# Side-chain edits in a nanobody designed against a DUF3168 protein

A tryptophan in a short loop is the only aromatic residue at the site considered here, a largely helical patch that mixes nonpolar and charged side chains. The target is a DUF3168 domain-containing protein from Novosphingobium sp. 9U, and the binder is a 120-residue nanobody (VHH). All structures and outcomes below are predicted, not measured.

Target sequence: MMFDQALILRLKTLCRNVYLNEAPERYSLPCVIVSRIDVDPTIDLDGWDGTATSIYRIDTYAASAKDARALAVKIMADFKQWRDPSFQALDPAGITDVLDKTTVKKLYSTRMTWQVFGPLI

Starting binder: DVQLVESGGGLVQAGGSLGLSCAASGTISDLNLMGWYRQAPGKQREMVATSNRDGETVYADSAKGRFTISRDNAKNTVYLQMNSLKPEDTAVYYCNYLGWISDDTKRNYWGQGTQVTVSS

Here is the predicted structure of the unmutated complex.
Amino acid sequence: MMFDQALILRLKTLCRNVYLNEAPERYSLPCVIVSRIDVDPTIDLDGWDGTATSIYRIDTYAASAKDARALAVKIMADFKQWRDPSFQALDPAGITDVLDKTTVKKLYSTRMTWQVFGPLI
Amino acid sequence: DVQLVESGGGLVQAGGSLGLSCAASGTISDLNLMGWYRQAPGKQREMVATSNRDGETVYADSAKGRFTISRDNAKNTVYLQMNSLKPEDTAVYYCNYLGWISDDTKRNYWGQGTQVTVSS
């Protein structure tokens, strides 16, 4: 899907380390992890028109809560101005600060949920 | 500020090939996108291809399989190799740079454009 590639390229203007679905075994901070968590194709009485509403999770990770949040805010500001043929609408749907305690080192993240409407194919 | 110097372009017969280059200078951020857009008469400017410093690329559907974008990061230069050219590729081609000029300001820069004309 063209949006996935465009999203990764856009995010790499904001953070050098951008990973799809999960961080690699040897990751670097700060980083951004991107997942598409839902796709809802647009269907009406005439059937599917090739568009969908997709839900993406975009998580920023850093060594401090302040830095994770600052990166998330930077992404939000950038996406507010971002225009691209790969989507017709790009809207924030939720923002939560998270502390990951499951690792030896504490990892601070800001979890964002984004709604994207546009061509699926 | 960023300055873009484009070169290449010209007249070529259908089926032919042409290479474009664009060098960026000035305040160059590590986290940038460079690419090529084009505008035919009476049409809106459209993306042709973009690339980041790691060599990741996005192509317009009209360019896939025929055009190749590449970068020389040491020279901050982006190239567009255009093969199997068609008359509908006739347009002014613009170099684009998107990057940070300060901690909180990201800006687009555009070249002056170079004409590509593909004759039948």
């Amino acid at each position: 899907m063209m949006f996935d590639q465009a999203l990764i390229l856009r995010l790499k203007t904001l953070c050098r380390n951008v990973y799809l679905n999960e961080a690699p075994e040897r990751y670097s901070l700060p980083c951004v992890i991107v997942s598409r968590i839902d796709v809802d194709p647009t269907i009406d009485l005439d059937g599917w028109d090739g568009t969908a509403t997709s839900i993406y999770r975009i998580d920023t990770y850093a060594a401090s809560a302040k830095d994770a949040r600052a990166l998330a805010v930077k992404i939000m500001a950038d996406f507010k101005q971002w225009r691209d043929p790969s989507f017709q609408a790009l809207d924030p749907a939720g923002i939560t600060d998270v502390l990951d305690k499951t690792t030896v080192k504490k990892l601070y993240s800001t979890r964002m949920t984004w709604q994207v409407f546009g061509p699926l194919i | 500020d960023v300055q873009l110097v484009e070169s290449g372009g010209g007249l070529v017969q259908a089926g032919g090939s042409l290479g474009l280059s664009c060098a960026a200078s000035g305040t160059i951020s590590d986290l940038n996108l460079m690419g090529w857009y084009r505008q035919a008469p009476g049409k809106q400017r459209e993306m042709v291809a973009t690339s980041n410093r790691d060599g990741e690329t996005v192509y317009a559907d009209s360019a896939k399989g025929r055009f190749t974008i590449s970068r020389d990061n040491a020279k901050n230069t982006v190239y567009l190799q255009m093969n199997s050219l068609k008359p509908e590729d006739t347009a002014v081609y613009y170099c684009n740079y998107l990057g940070w000029i300060s901690d909180d300001t990201k800006r687009n820069y555009w070249g002056q454009g170079t004409q590509v004309t593909v004759s039948s």

Numbering runs sequentially along each chain, without an antibody scheme. Each trial edits the best design so far, called the template.

## Trial 1. Leu31Phe and Glu56Leu

The verdict on Leu31Phe with Glu56Leu is a large predicted loss in binding. In the template, Leu31 of CDR1 lies against target Thr13, Leu14, Cys15 and Arg16, while Glu56 of CDR2 forms a salt bridge with target Lys12. The variant cannot be placed reliably. An oversized ring, the missing charge or both could be responsible, and neither edit is kept.

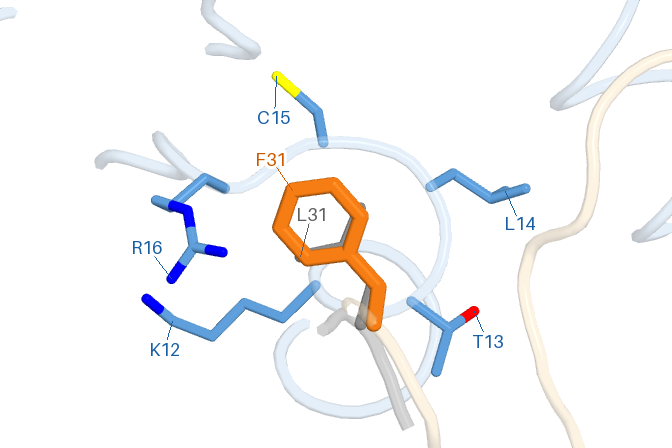
Leu31Phe beside target Lys12 through Arg16, with the old side chain gray, the new one orange and target residues blue. In every panel, a dashed line is a polar contact in that particular model; the text follows the consensus of the predictions, so the two can differ.

## Trial 2. Leu31Val and Leu33Val

The binder bearing Leu31Val and Leu33Val is predicted to bind worse than the template. These CDR1 leucines cover neighboring surfaces, with Leu33 resting on target Leu9 and Thr13. Valine is shorter and branches nearer the backbone, so it may not reach as far, although the variant's contacts are uncertain. Both leucines stay.

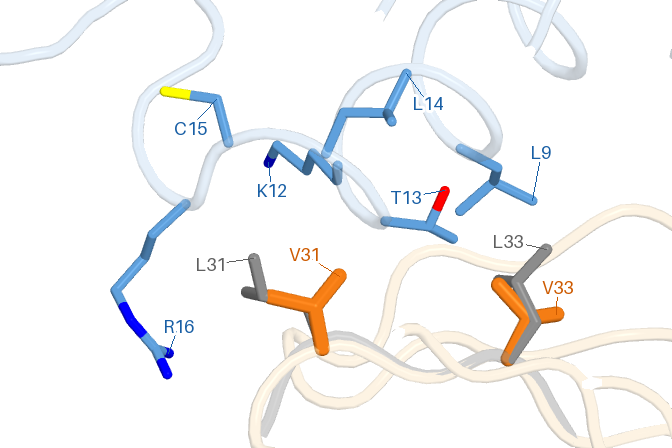
Leu31Val and Leu33Val, laid onto the template's pose, near target Leu9 and Lys12 through Arg16.

## Trial 3. Asn108Asp

All told, the Asn108Asp variant is expected to bind about as well as the template. Neither side chain at this CDR3 position holds a lasting contact. Elsewhere, binder Leu98 meets target Arg10, and binder Leu31 loses touch with target Leu14. The edit is not carried forward.

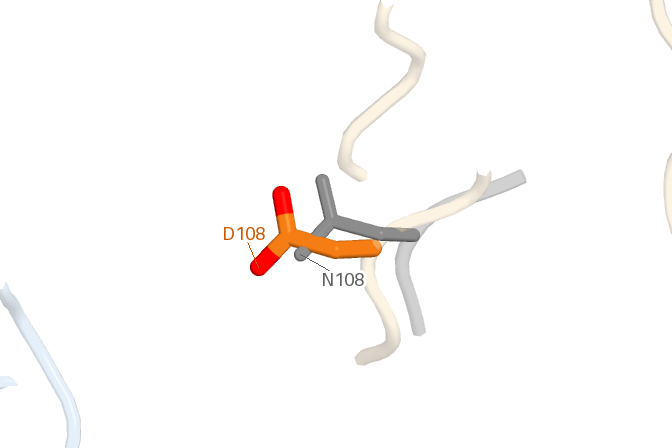
Asn108Asp, with no target residue near enough to draw.

## Trial 4. Asp30Gly and Asn52Gln

In short, Asp30Gly with Asn52Gln gives weaker predicted binding. Asp30 of CDR1 pairs with target Arg16, and Asn52 of CDR2 leans on target Leu9. Glycine removes the charge and may loosen the loop, while the longer glutamine may fit less neatly. No dependable complex emerges to distinguish these explanations, and the template stands.

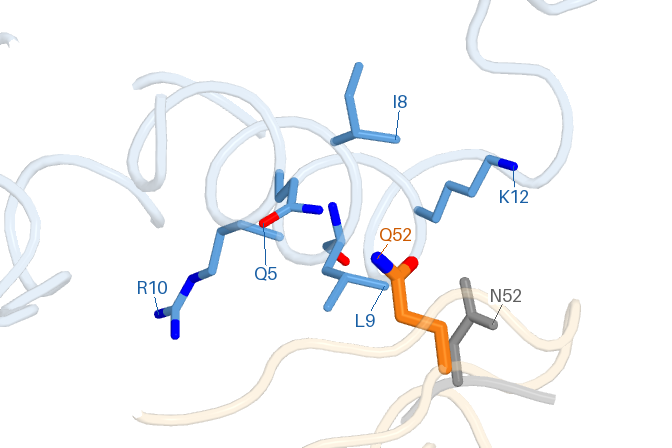
Asn52Gln, laid onto the template's pose, near target Gln5, Leu9 and Lys12.

## Trial 5. Arg107His

For Arg107His, the computed verdict is a gain. Neither residue at this CDR3 position contacts the target consistently. Binder Leu98 gains contact with target Arg10, but binder Leu31 leaves target Leu14, binder Asn52 leaves target Leu9, and binder Trp100 loses its hydrogen bond to the backbone of target Thr13. These shifts do not explain the improvement. The variant becomes the template.

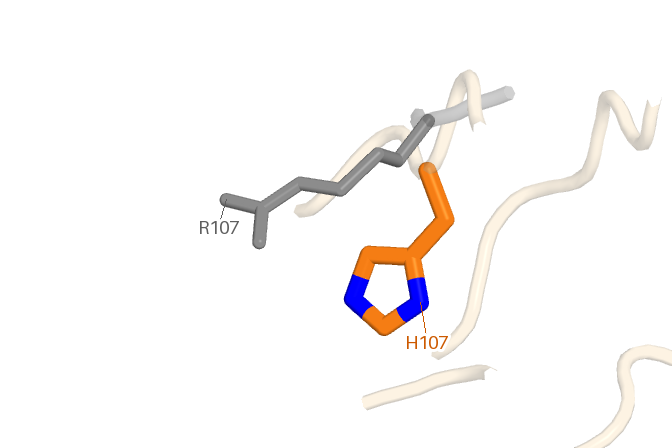
Arg107His, with no target residue close enough to show.

## Trial 6. Leu31Gln and Lys106Ser

With Leu31Gln and Lys106Ser, the binder is predicted to hold the target far less well than the template does. Glutamine puts a polar amide where leucine lies against target Thr13, Cys15 and Arg16. In CDR3, serine cannot replace the salt bridge from Lys106 to target Asp78. Either change could contribute, but the variant's placement is unresolved. Both are dropped.

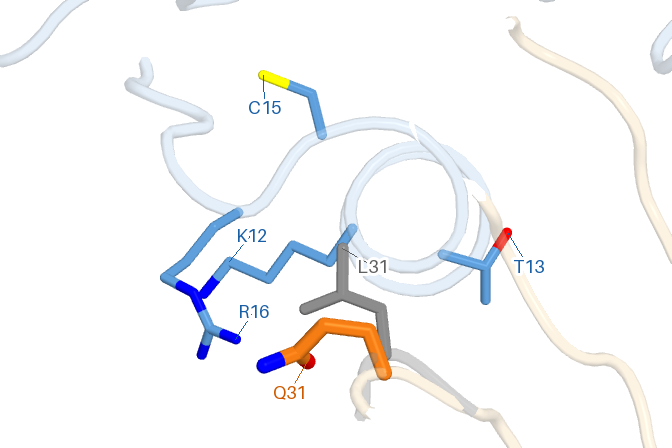
Leu31Gln, laid onto the template's pose, beside target Lys12, Thr13, Cys15 and Arg16.

## Trial 7. Glu56Tyr and Asp103Glu

Overall, the variant with Glu56Tyr and Asp103Glu is computed to bind far more weakly. Binder Glu56 touches target Leu9 and pairs with target Lys12, while Asp103 of CDR3 engages target Lys74 through a salt bridge and a backbone hydrogen bond. Tyrosine removes one charge and glutamate extends the other, plausibly disturbing both pairings. The variant has no clear binding geometry and is set aside.

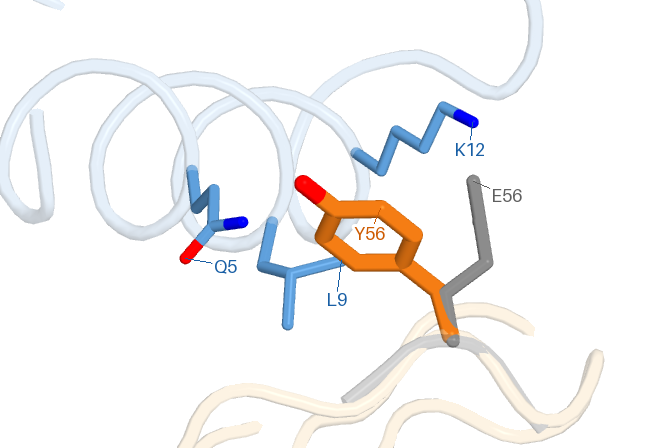
Glu56Tyr, laid onto the template's pose, near target Gln5, Leu9 and Lys12.

## Trial 8. Leu31Ile and Lys106Arg

In brief, Leu31Ile with Lys106Arg makes predicted binding much worse. Isoleucine keeps a nonpolar group for target Thr13, Cys15 and Arg16, and arginine keeps a positive charge for target Asp78, yet the complex cannot be modelled reliably. Shape therefore seems to matter at one or both positions. The template is unchanged.

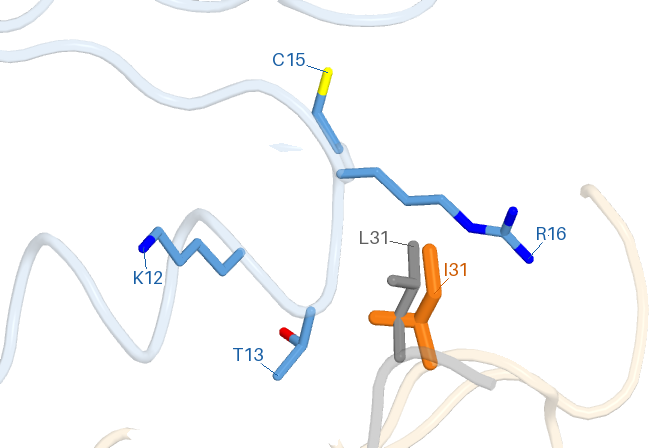
Leu31Ile beside target Lys12, Thr13, Cys15 and Arg16.

## Trial 9. Glu56Asp and Val58Leu

Glu56Asp with Val58Leu registers a predicted gain. The shorter Asp56 gives up contact with target Leu9 but keeps the salt bridge to target Lys12. Leu58, also in CDR2, retains valine's contacts with target Gln5 and Leu9 and reaches target Ala6. Binder Asp54 gains a salt bridge with target Arg16. Fuller coverage of the helix and added charge pairing may account for the result, though neither edit is tested alone. Both enter the template.

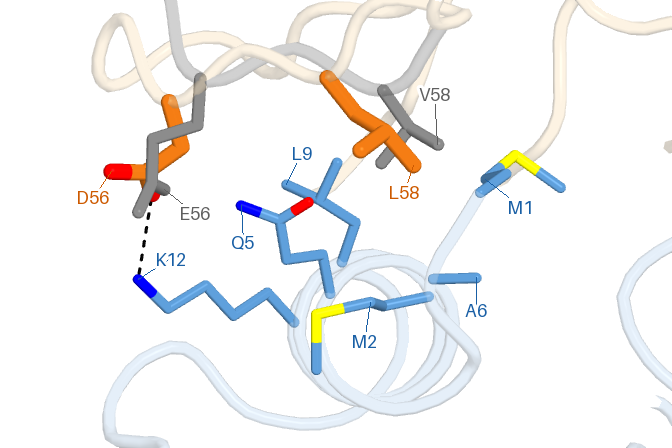
Val58Leu and Glu56Asp near target Met2, Gln5, Ala6, Leu9 and Lys12.

## Trial 10. Asp56Tyr and Trp100Leu

The binder carrying Asp56Tyr and Trp100Leu is expected to bind far worse than the template. Tyrosine again removes the acid facing target Lys12, and leucine offers less surface than the CDR3 tryptophan lying across target Leu14 and Asp78. Without a trustworthy structure for the variant, both remain possible causes. Neither edit is retained.

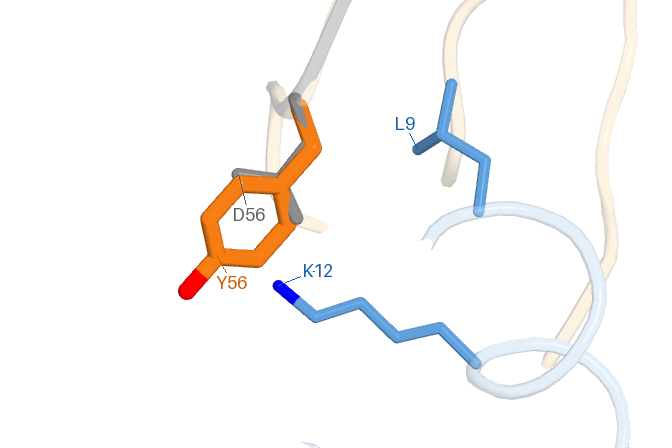
Asp56Tyr, laid onto the template's pose, beside target Leu9 and Lys12.

## Trial 11. Leu31Tyr and Trp100Arg

Taken together, Leu31Tyr and Trp100Arg weaken modelled binding greatly. Tyrosine may crowd the surface that leucine occupies at target Thr13, Cys15 and Arg16. Arginine could in principle pair with target Asp78, but it lacks the broad ring that covers target Leu14. The variant's orientation is uncertain, and the template stays.

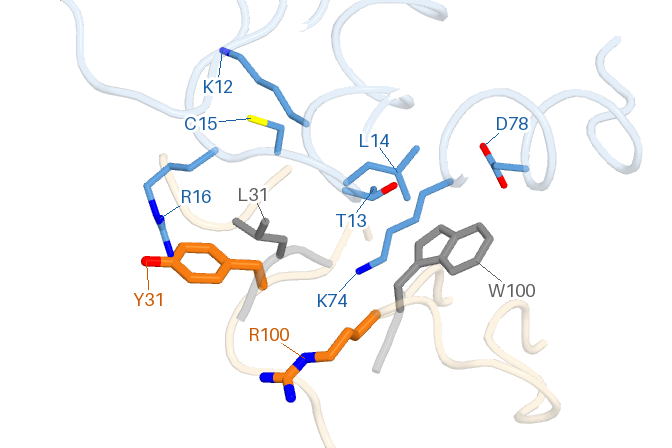
Leu31Tyr and Trp100Arg, laid onto the template's pose, near target Lys12 through Arg16, Lys74 and Asp78.

## Trial 12. Leu33Met and Lys106Tyr

Put briefly, the prediction for Leu33Met with Lys106Tyr is much poorer binding. Binder Leu33 rests on target Leu9. Binder Lys106 pairs with target Asp78 and hydrogen-bonds to target Gln81, although it lies near the like charge of target Arg10. Any relief of that repulsion is apparently outweighed by the lost salt bridge or a poorer fit of either new side chain. The new contacts are unresolved, and both edits are dropped.

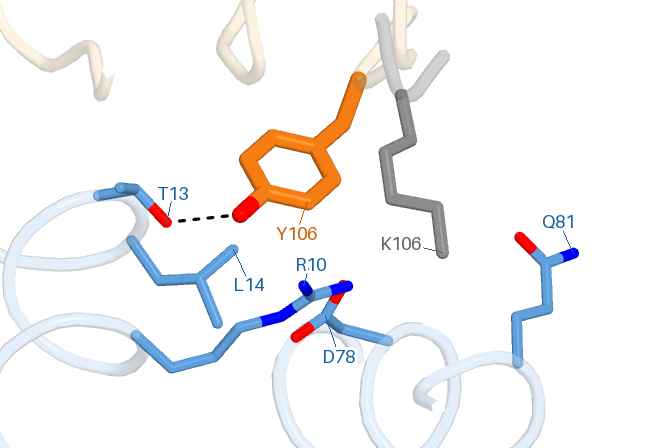
Lys106Tyr among target Arg10, Thr13, Leu14, Asp78 and Gln81.

## Trial 13. Leu98Arg and Asp104Gly

The verdict on Leu98Arg with Asp104Gly is a large computed loss. In CDR3, Leu98 lies against target Arg10, whereas Asp104 has no persistent partner on the target. Arginine facing arginine may be repulsive, and glycine may make the loop too flexible, but no reliable complex confirms either idea. The template is kept.

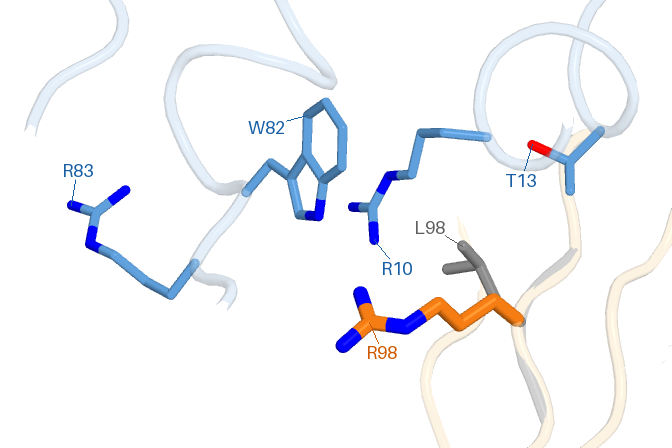
Leu98Arg, laid onto the template's pose, near target Arg10, Thr13, Trp82 and Arg83.

## Trial 14. Leu98Ser and Asp103Pro

The binder bearing Leu98Ser and Asp103Pro is predicted to bind far better than the template. Ser98 replaces leucine's packing against target Arg10 with a hydrogen bond. Position 103 stays peripheral, with aspartate grazing target Lys74 and proline brushing target Ala77 and Gln81. Binder framework residue Tyr37 now hydrogen-bonds to target Asp84 and rests on target Pro85, and binder Asp56 reaches target Leu9. A small hydroxyl may suit the arginine, and proline may stiffen CDR3, but their effects cannot be separated. Both are carried forward.

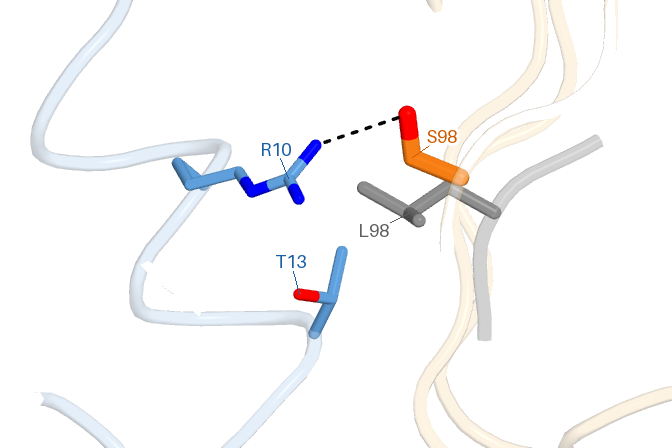
Leu98Ser beside target Arg10 and Thr13.

## Trial 15. Lys106Tyr

All told, the Lys106Tyr variant is predicted to bind far more weakly. In this template, Lys106 only grazes target Gln81. Tyrosine makes fuller contact, lying against target Arg10 and Asp78 and hydrogen-bonding to the arginine. However, binder Ser98 loses its hydrogen bond to that arginine, binder Tyr37 leaves target Pro85, and binder Thr105 loses a backbone hydrogen bond to target Gln81. The ring appears to displace better interactions than it adds, and the edit is not kept.

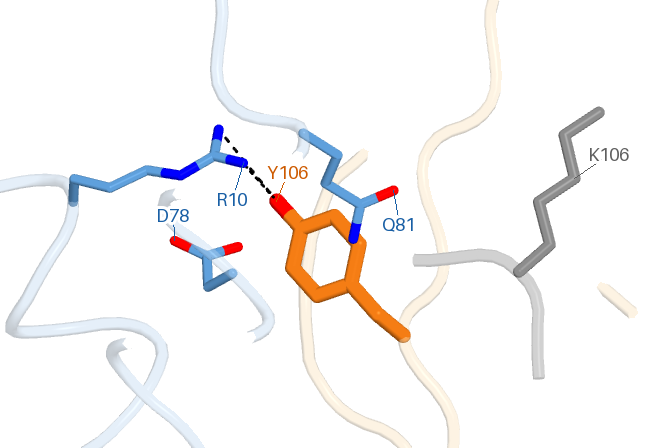
Lys106Tyr, with the template laid onto the new pose, near target Arg10, Asp78 and Gln81.

## The resulting design and the target's preferences

The best design comes from trial 14 and is predicted to bind far better than the start, with a confidently modelled interface. It carries Glu56Asp, Val58Leu, Leu98Ser, Asp103Pro and Arg107His.

Final binder: DVQLVESGGGLVQAGGSLGLSCAASGTISDLNLMGWYRQAPGKQREMVATSNRDGDTLYADSAKGRFTISRDNAKNTVYLQMNSLKPEDTAVYYCNYSGWISPDTKHNYWGQGTQVTVSS

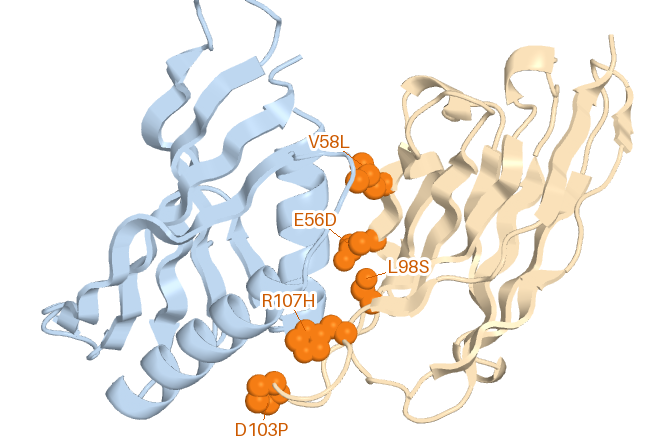
The final complex, with the target pale blue, the binder pale orange and side chains that differ from the start as orange spheres.

The predictions favor nonpolar coverage of the target's first helix and the loop after it, bordered by matched charges. Binder Leu31 covers target Thr13, Cys15 and Arg16, while binder Leu33 and Leu58 converge on target Leu9. Binder Met47 and Leu58 meet target Met2. Acids at binder positions 54 and 56 pair with target Arg16 and Lys12, respectively.

In CDR3, they favor a broad aromatic residue among polar partners. Binder Trp100 spans target Leu14, Lys74, Ala77 and Asp78. Binder Ser98 and Asn108 hydrogen-bond to target Arg10, and binder His107, initially without a steady contact, now hydrogen-bonds to target Asp78 and Gln81. Binder Pro103 lies at the rim, and framework Tyr37 extends the interface to target Asp84 and Pro85.

The clearest feature to avoid is tyrosine at binder position 106, which lowers predicted binding on its own. The predictions also disfavor replacing binder Leu31, Leu33 or Trp100, removing the acid at 56, or putting arginine at 98, although each of those lessons rests on paired edits.